Designing a nanobody against a glutaredoxin domain-containing protein

The target is a glutaredoxin domain-containing protein from unclassified Candidatus Saccharibacteria.

Target sequence: MAKDITIYTTNTCAYCVMVKKWLTAKGKPYQEVNLDETPERAEEAYKISGQLAVPVTVVTKDDDQKEVIIGYNLAKLAPAVS

Starting nanobody, numbered sequentially along the chain: QVQLQESGGGLVQAGGSLRLSCAASGHTSSIKTMGWFRQAPGKEREFVGAILLSAGLTSYADSVKDRFTISRDNAKNTVYLEMNNLKPEDTAVYYCAASRSAFVMHLAPEGWKYWGQGTQVTVSS

The predicted pose of the binder on its target:
């Protein structure tokens, strides 16, 4: 069961908008880290995801296990947030 | 306000290597990420790889990882694409791109504000 959801975004990221809309439609609250507003957190996002693309969705489960989903990938997002 | 110029393209035999350069000029202090795209005839422009200039961190498309390497020389405002073990399917016009954002939507060109004119790479069999 998902407890916390964080999404790393930028200002000009259509896939980020699509993931946020999907999470909202599923009733899943999330925190947004906009890397244009907080560029110092870019290395944090890279360490978590191993790459430079947004969106990066990090789902923390009740047991503190984390799942990292890159891009607009509903096949991974849907099970992760269930 | 930022100009990008690619160089180093040409004709090479399959299995060979080439190194492309992209020099940035103008208001380069606003650029956080530079990258490479390519476009084969009749196909859409596709992402090749990117580098975060501040830290040298890189990201690559799956089709080129292990064969292509991106590096930077910040003193020269230049990034490089070292291409090894080239295949005929790597034949394309290679474009340099730059972004004011540290992360980018790597499959979508609208996240990249500045573009070069492109340089042709042709890999013969």
């Amino acid at each position: 069961m998902a407890k916390d959801i964080t999404i790393y975004t930028t200002n000009t990221c259509a896939y980020c908008v699509m993931v946020k809309k999907w999470l909202t439609a599923k009733g899943k609250p999330y925190q947004e880290v906009n890397l244009d507003e907080t560029p110092e957190r870019a290395e944090e996002a890279y360490k978590i995801s191993g790459q430079l693309a947004v969106p990066v969705t990090v789902v923390t489960k009740d047991d503190d296990q984390k799942e990292v989903i890159i891009g607009y990938n509903l096949a991974k997002l849907a099970p992760a947030v269930s | 306000q930022v100009q990008l110029q690619e160089s180093g393209g040409g004709l090479v035999q399959a299995g060979g290597s080439l190194r492309l350069s992209c020099a940035a000029s103008g208001h380069t202090s606003s650029i956080k990420t530079m990258g490479w795209f390519r476009q084969a005839p009749g196909k859409e422009r596709e992402f090749v790889g990117a580098i975060l200039l501040s830290a040298g961190l890189t990201s690559y498309a799956d089709s080129v990882k292990d064969r292509f390497t991106i590096s930077r020389d910040n003193a020269k405002n230049t990034v490089y694409l070292e291409m090894n073990n080239l295949k005929p399917e790597d034949t394309a016009v290679y474009y340099c791109a730059a972004s004011r954002s540290a992360f980018v939507m790597h499959l979508a060109p609208e996240g990249w504000k500045y573009w070069g004119q492109g340089t042709q790479v042709t890999v013969s069999s």

Every structure and binding outcome here comes from a structure prediction model, and none has been measured in the lab.

1. What does A55N do in CDR2, where the binder's Ala55 rests against the target's Glu43? Prediction: The variant is expected to be a weaker binder, so the starting design remains the incumbent. Asn55 only grazes Glu43, suggesting that a small methyl group fits against this helix more easily than a polar amide.

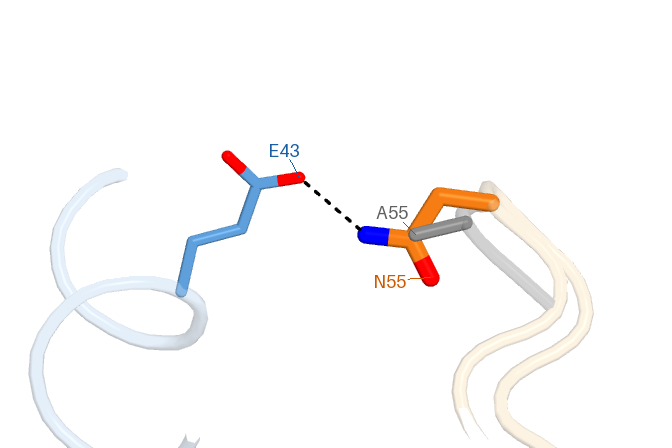
A55N beside target Glu43, with the old side chain in gray, the new one in orange and the target in blue. Each close-up shows one of several predicted models, with close polar atoms joined by dashes; some don't hold up in repeat predictions, and the text doesn't count them.

2. The binder's Thr58 hydrogen-bonds through its backbone to target Tyr46. What follows from T58V? Prediction: The score is essentially unchanged, and the incumbent stays. Val58 makes the same bond, probably because a backbone contact has little need of threonine's hydroxyl.

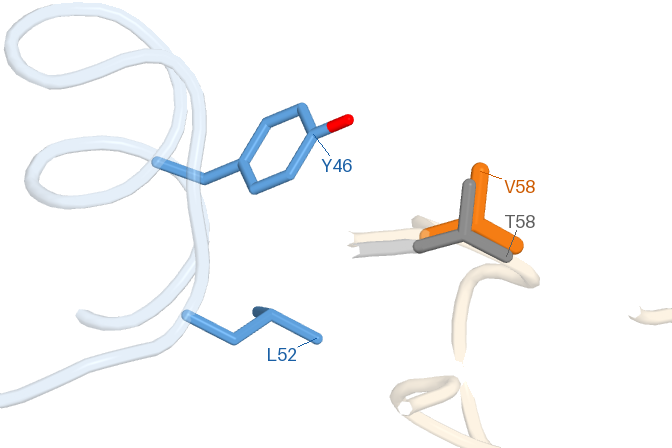
T58V with target Tyr46 and Leu52.

3. How does L57I fare, given that the binder's Leu57 leans on target Tyr46? Prediction: It brings a large predicted loss. The nanobody can no longer be placed reliably, so there are no new contacts to interpret. Isoleucine branches closer to the backbone than leucine, which may be awkward here.

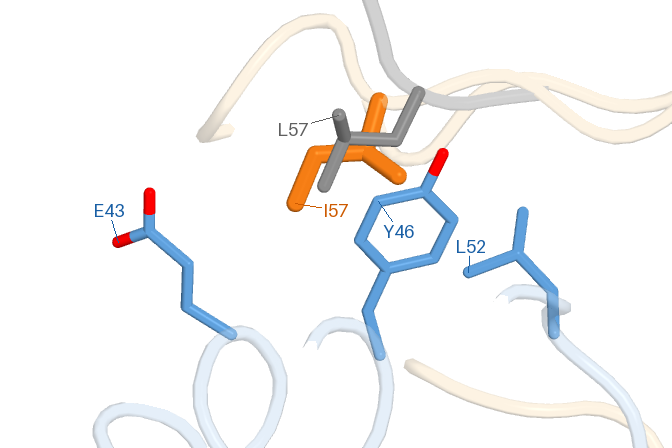
L57I with target Glu43, Tyr46 and Leu52.

4. In CDR3, the binder's Phe103 sits in a pocket formed by target Leu35, Ala42, Ala45, Tyr46 and Gln51 through Val54. What happens with F103W? Prediction: This variant is far inferior by the score. No dependable binding arrangement emerges, perhaps because tryptophan's double ring is too large for the pocket.

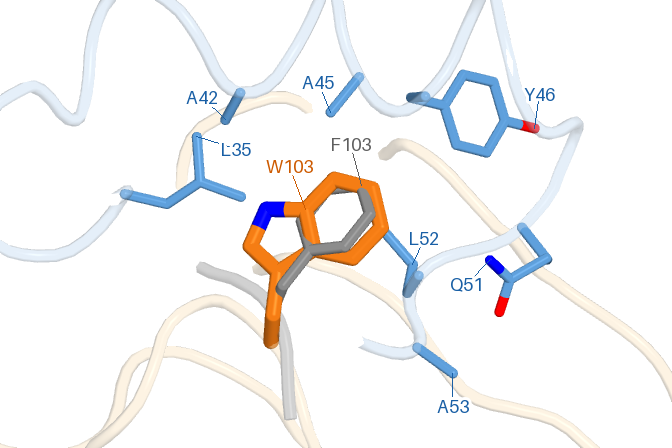
F103W among target Leu35, Ala42, Ala45, Tyr46 and Leu52.

5. The binder's Met105, also in CDR3, touches target Cys13, Ala14 and Tyr15. What comes of M105E? Prediction: The variant is expected to be a stronger binder and becomes the incumbent. Glu105 still lies against Cys13 and Tyr15, and now hydrogen-bonds to the backbone of Ala14 and Tyr15. These residues begin a helix, where exposed backbone NH groups likely welcome a negative carboxylate.

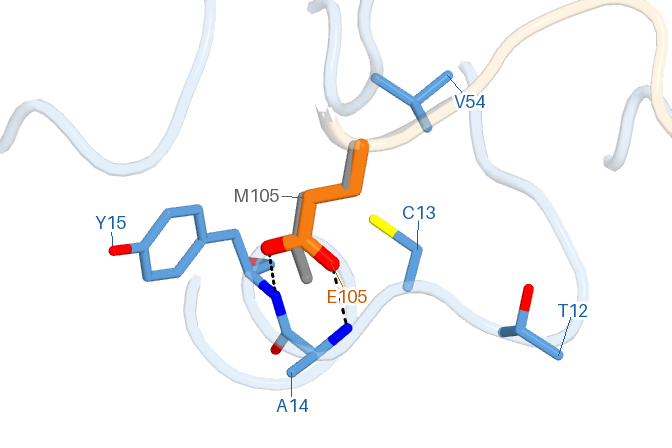
M105E with target Cys13, Ala14 and Tyr15.

6. What about F103R, which replaces the binder's ring between target Leu35, Tyr46 and their neighbors with a charged chain? Prediction: A large predicted loss leaves Phe103 in place. The model cannot settle on how the proteins meet, plausibly because burying a charge in a mostly nonpolar pocket is costly.

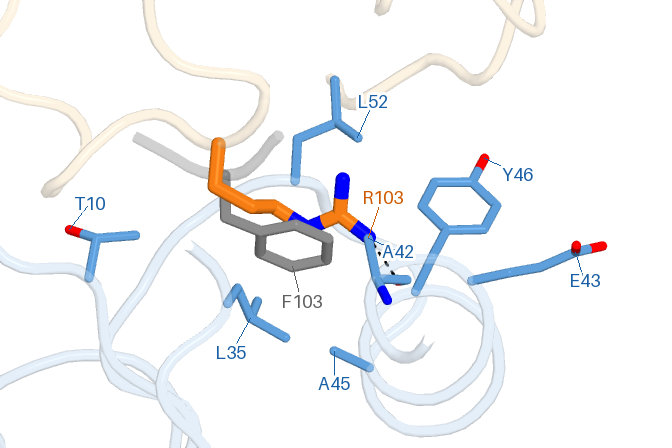
F103R among target Leu35, Ala42, Ala45, Tyr46 and Leu52.

7. In the incumbent, Ser59 of CDR2 contacts target Gln51 and hydrogen-bonds to the backbone of target Leu52. How does S59G compare? Prediction: It is expected to be a much weaker binder. Gly59 hardly reaches either residue. Removing the side chain probably sacrifices packing and may also loosen the binder's backbone.

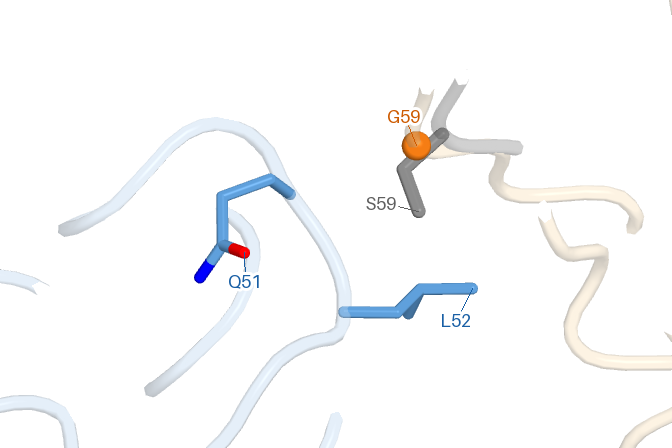
S59G beside target Gln51 and Leu52.

8. The binder's Ala102 in CDR3 only brushes target Ala42 and Leu52. What is the effect of A102P? Prediction: The variant is superior by the score, and the swap is carried forward alongside M105E. Pro102 nestles against target Leu35, Pro39 and Ala42. Its ring likely fills a nonpolar patch and may steady the loop next to the binder's Phe103.

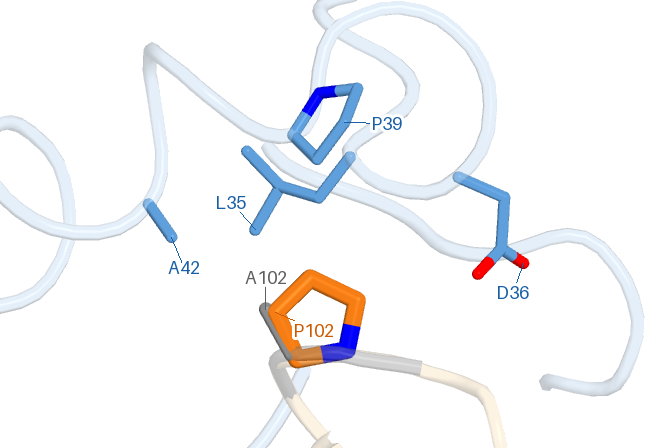
A102P with target Leu35, Asp36, Pro39 and Ala42.

9. The binder's Leu52 in CDR2 happens to touch the target's own Leu52. What does L52F change? Prediction: The result is a large predicted loss. Phe52 reaches target Ala42 as well as Leu52, but the binder's Ser59 loses its hydrogen bond, and its His106 shifts from target Ala53 to Tyr15. The bulkier ring seems to disturb the surrounding fit.

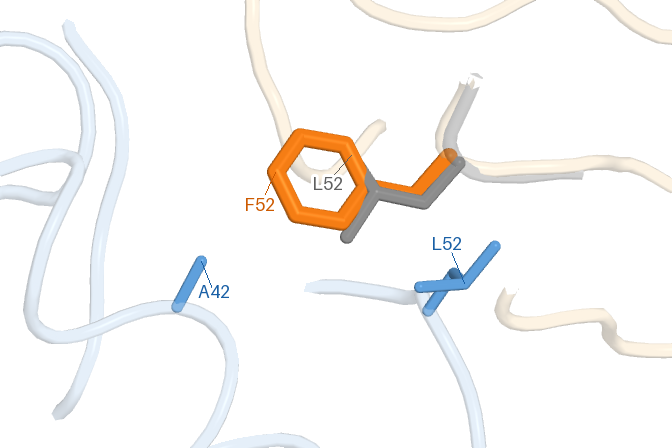
L52F beside target Ala42 and Leu52.

10. With the binder's Pro102 lying against target Leu35, Pro39 and Ala42, how does P102R do? Prediction: By the score, it is far inferior to the incumbent. Arg102 keeps only the Pro39 contact, and the binder's Phe103 loses touch with target Gln51. A long, flexible, charged chain appears to be a poor substitute for the compact ring.

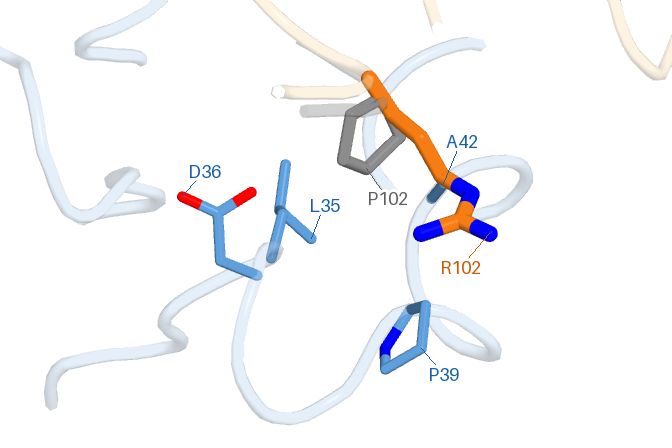
P102R with target Leu35, Asp36, Pro39 and Ala42.

11. F103Y adds a hydroxyl to the binder's ring in the pocket between the target's Ala42 helix and Leu52 loop. What difference does it make? Prediction: The variant is expected to be a weaker binder. Tyr103 hydrogen-bonds to the backbone of target Ala42, Tyr46 and Gln51, but gives up packing against the latter two, while the binder's Pro102 parts from Ala42. Binder Leu57 does gain target Glu43. The new contacts probably fail to repay the lost packing and the cost of burying a polar group.

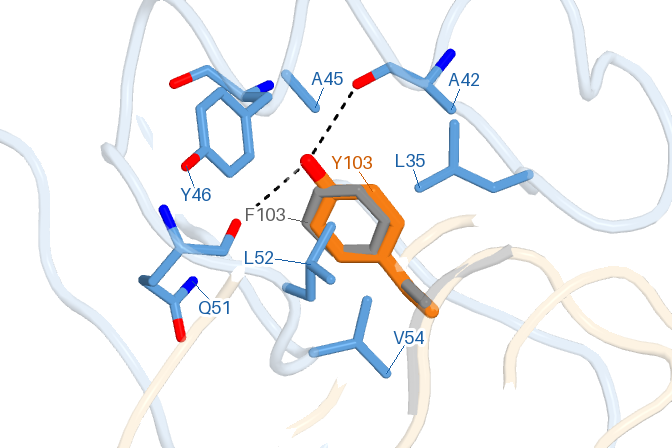
F103Y among target Leu35, Ala42, Tyr46, Gln51 and Leu52.

12. What if the binder's proline against target Leu35, Pro39 and Ala42 becomes threonine, as in P102T? Prediction: This is a predicted loss, and proline stays. Thr102 trades that packing for a hydrogen bond to the backbone of Leu35, and the binder's His106 picks up target Leu52. A snug nonpolar fit seems to count for more here than the added bond.

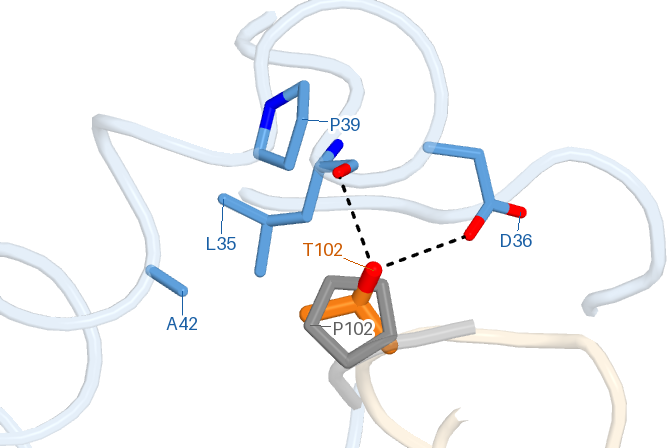
P102T with target Leu35, Asp36, Pro39 and Ala42.

13. The binder's Ala50 in CDR2 makes only glancing contact with target Leu52. Where does A50T lead? Prediction: The variant is inferior by the score. Thr50 makes fuller contact with that leucine, but the binder's Ser59 loses its bond to the leucine's backbone. The extra bulk may nudge the target loop out of its preferred fit.

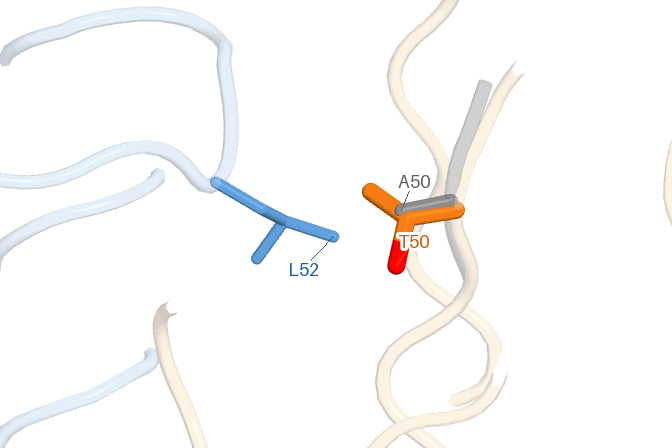
A50T beside target Leu52.

14. What happens when L57G removes the binder side chain that lies against target Tyr46? Prediction: A weaker binder is expected. Gly57 only skims target Tyr46 and Leu52, and the binder's Ser59 loses its hydrogen bond, although binder Leu52 gains target Ala42. Lost packing is a likely cause, but the contacts do not explain why glycine costs less than isoleucine.

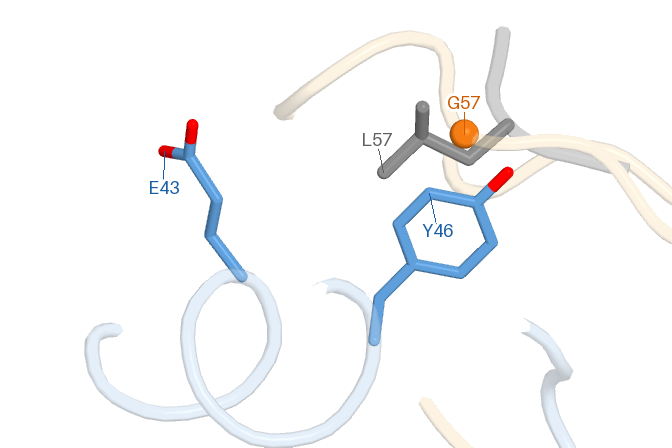
L57G with target Glu43 and Tyr46.

15. The binder's Ser59 touches target Gln51 and bonds to the backbone of target Leu52. How does S59T play out? Prediction: It scores about level with the incumbent and is not kept. Thr59 contacts both residues without the hydrogen bond, which suggests that the bond is dispensable. Elsewhere, binder Leu57 gains target Glu43, binder Leu107 gains target Ala53, and binder His106 moves from Ala53 to target Tyr15.

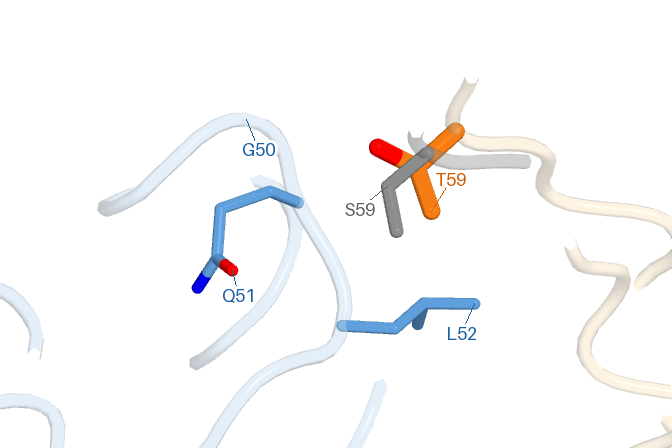
S59T with target Gly50, Gln51 and Leu52.

16. And S59N, which replaces the same serine beside target Gln51 and Leu52 with an amide? Prediction: No real change is predicted, so serine remains. Asn59 touches both residues and keeps the hydrogen bond. Binder Leu57 and His106 shift as they do with threonine, while binder Leu107 meets target Leu52. The site appears to have room for a somewhat larger polar group.

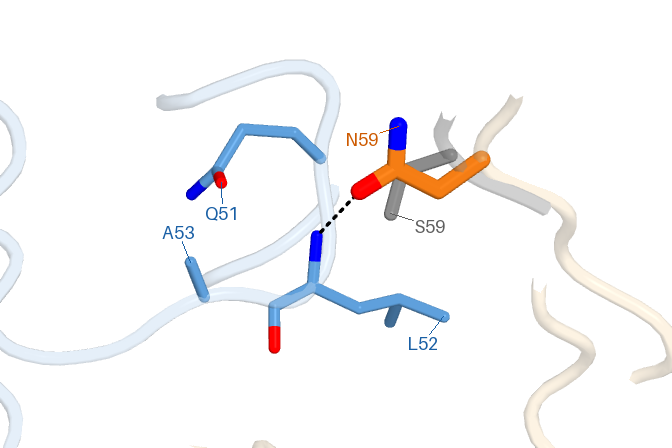
S59N with target Gln51, Leu52 and Ala53.

17. What does a negative charge do at the binder serine's contact with target Gln51 and Leu52, as in S59D? Prediction: The variant roughly ties with the incumbent, which stays. Asp59 touches both residues and preserves the hydrogen bond, and binder Leu57 gains target Glu43. Taken together, the swaps at this position suggest that having a modest side chain matters more than its charge.

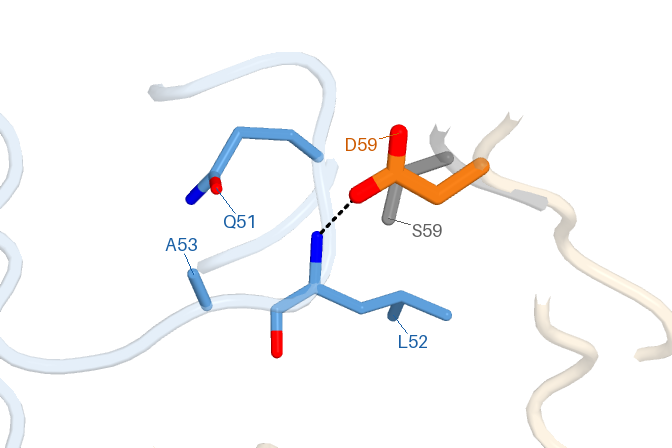
S59D with target Gln51, Leu52 and Ala53.

18. The binder's His106 in CDR3 sits against target Ala53. What does H106L bring? Prediction: A predicted gain makes this variant the incumbent. Leu106 lies against target Tyr15 and forms a backbone-to-backbone hydrogen bond with target Val54. Binder Leu107 now contacts target Leu52 and Ala53, and binder Leu57 reaches target Glu43, though binder Ser59 loses its hydrogen bond. Leucine probably suits the tyrosine ring and lets CDR3 settle closer to the target.

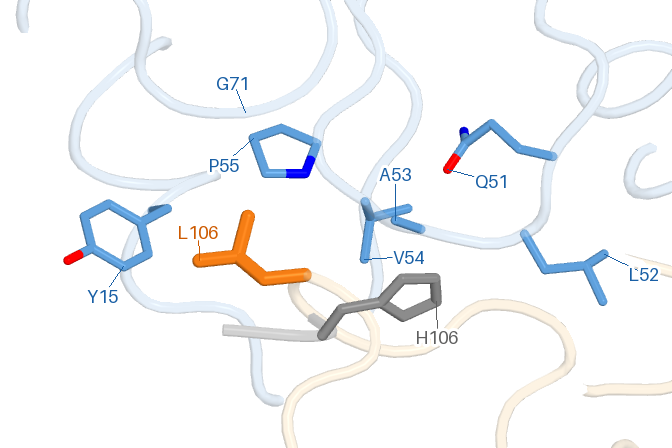
H106L with target Tyr15, Leu52, Ala53 and Val54.

The best design overall combines M105E, A102P and H106L. It is expected to be a much stronger binder than the starting nanobody, and its interface is modelled with confidence.

Final sequence: QVQLQESGGGLVQAGGSLRLSCAASGHTSSIKTMGWFRQAPGKEREFVGAILLSAGLTSYADSVKDRFTISRDNAKNTVYLEMNNLKPEDTAVYYCAASRSPFVELLAPEGWKYWGQGTQVTVSS

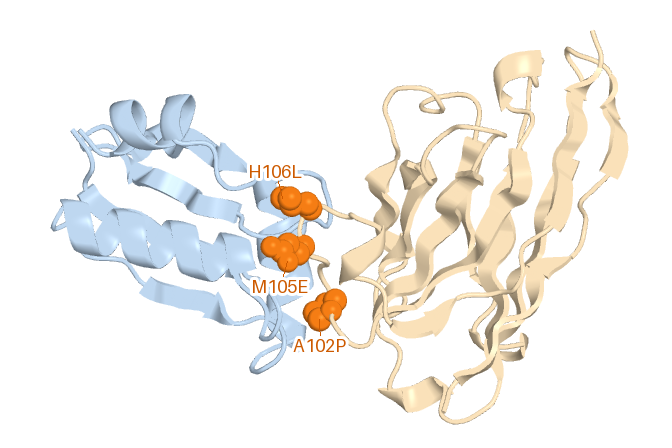
The final complex, with the target in pale blue, the binder in pale orange and the side chains that differ from the start as orange spheres.

For this target, the predictions favor an interface built around the binder's CDR3. Phe103 fills the pocket between the target's Ala42 helix and Leu52 loop, where a plain phenyl ring outscores larger, more polar and charged alternatives. Around it, they favor a compact proline at 102, a carboxylate at 105 facing the backbone of target Ala14 and Tyr15, and a nonpolar leucine at 106 against Tyr15. Binder Ser101 bonds to target Asp36, and binder Val104 pairs its backbone with target Leu52 and Val54, though no swap tests either position.

In the binder's CDR2, the predictions favor alanine at 50 and 55 and leucine at 52 and 57. Position 58 works through its backbone and accepts valine, while 59 takes serine, threonine, asparagine or aspartate about equally. They disfavor extra bulk at 50, 52 and 55, isoleucine at 57, glycine at 57 or 59, and arginine at 102 or 103. At those last two positions, they also argue against giving up close nonpolar packing for new hydrogen bonds.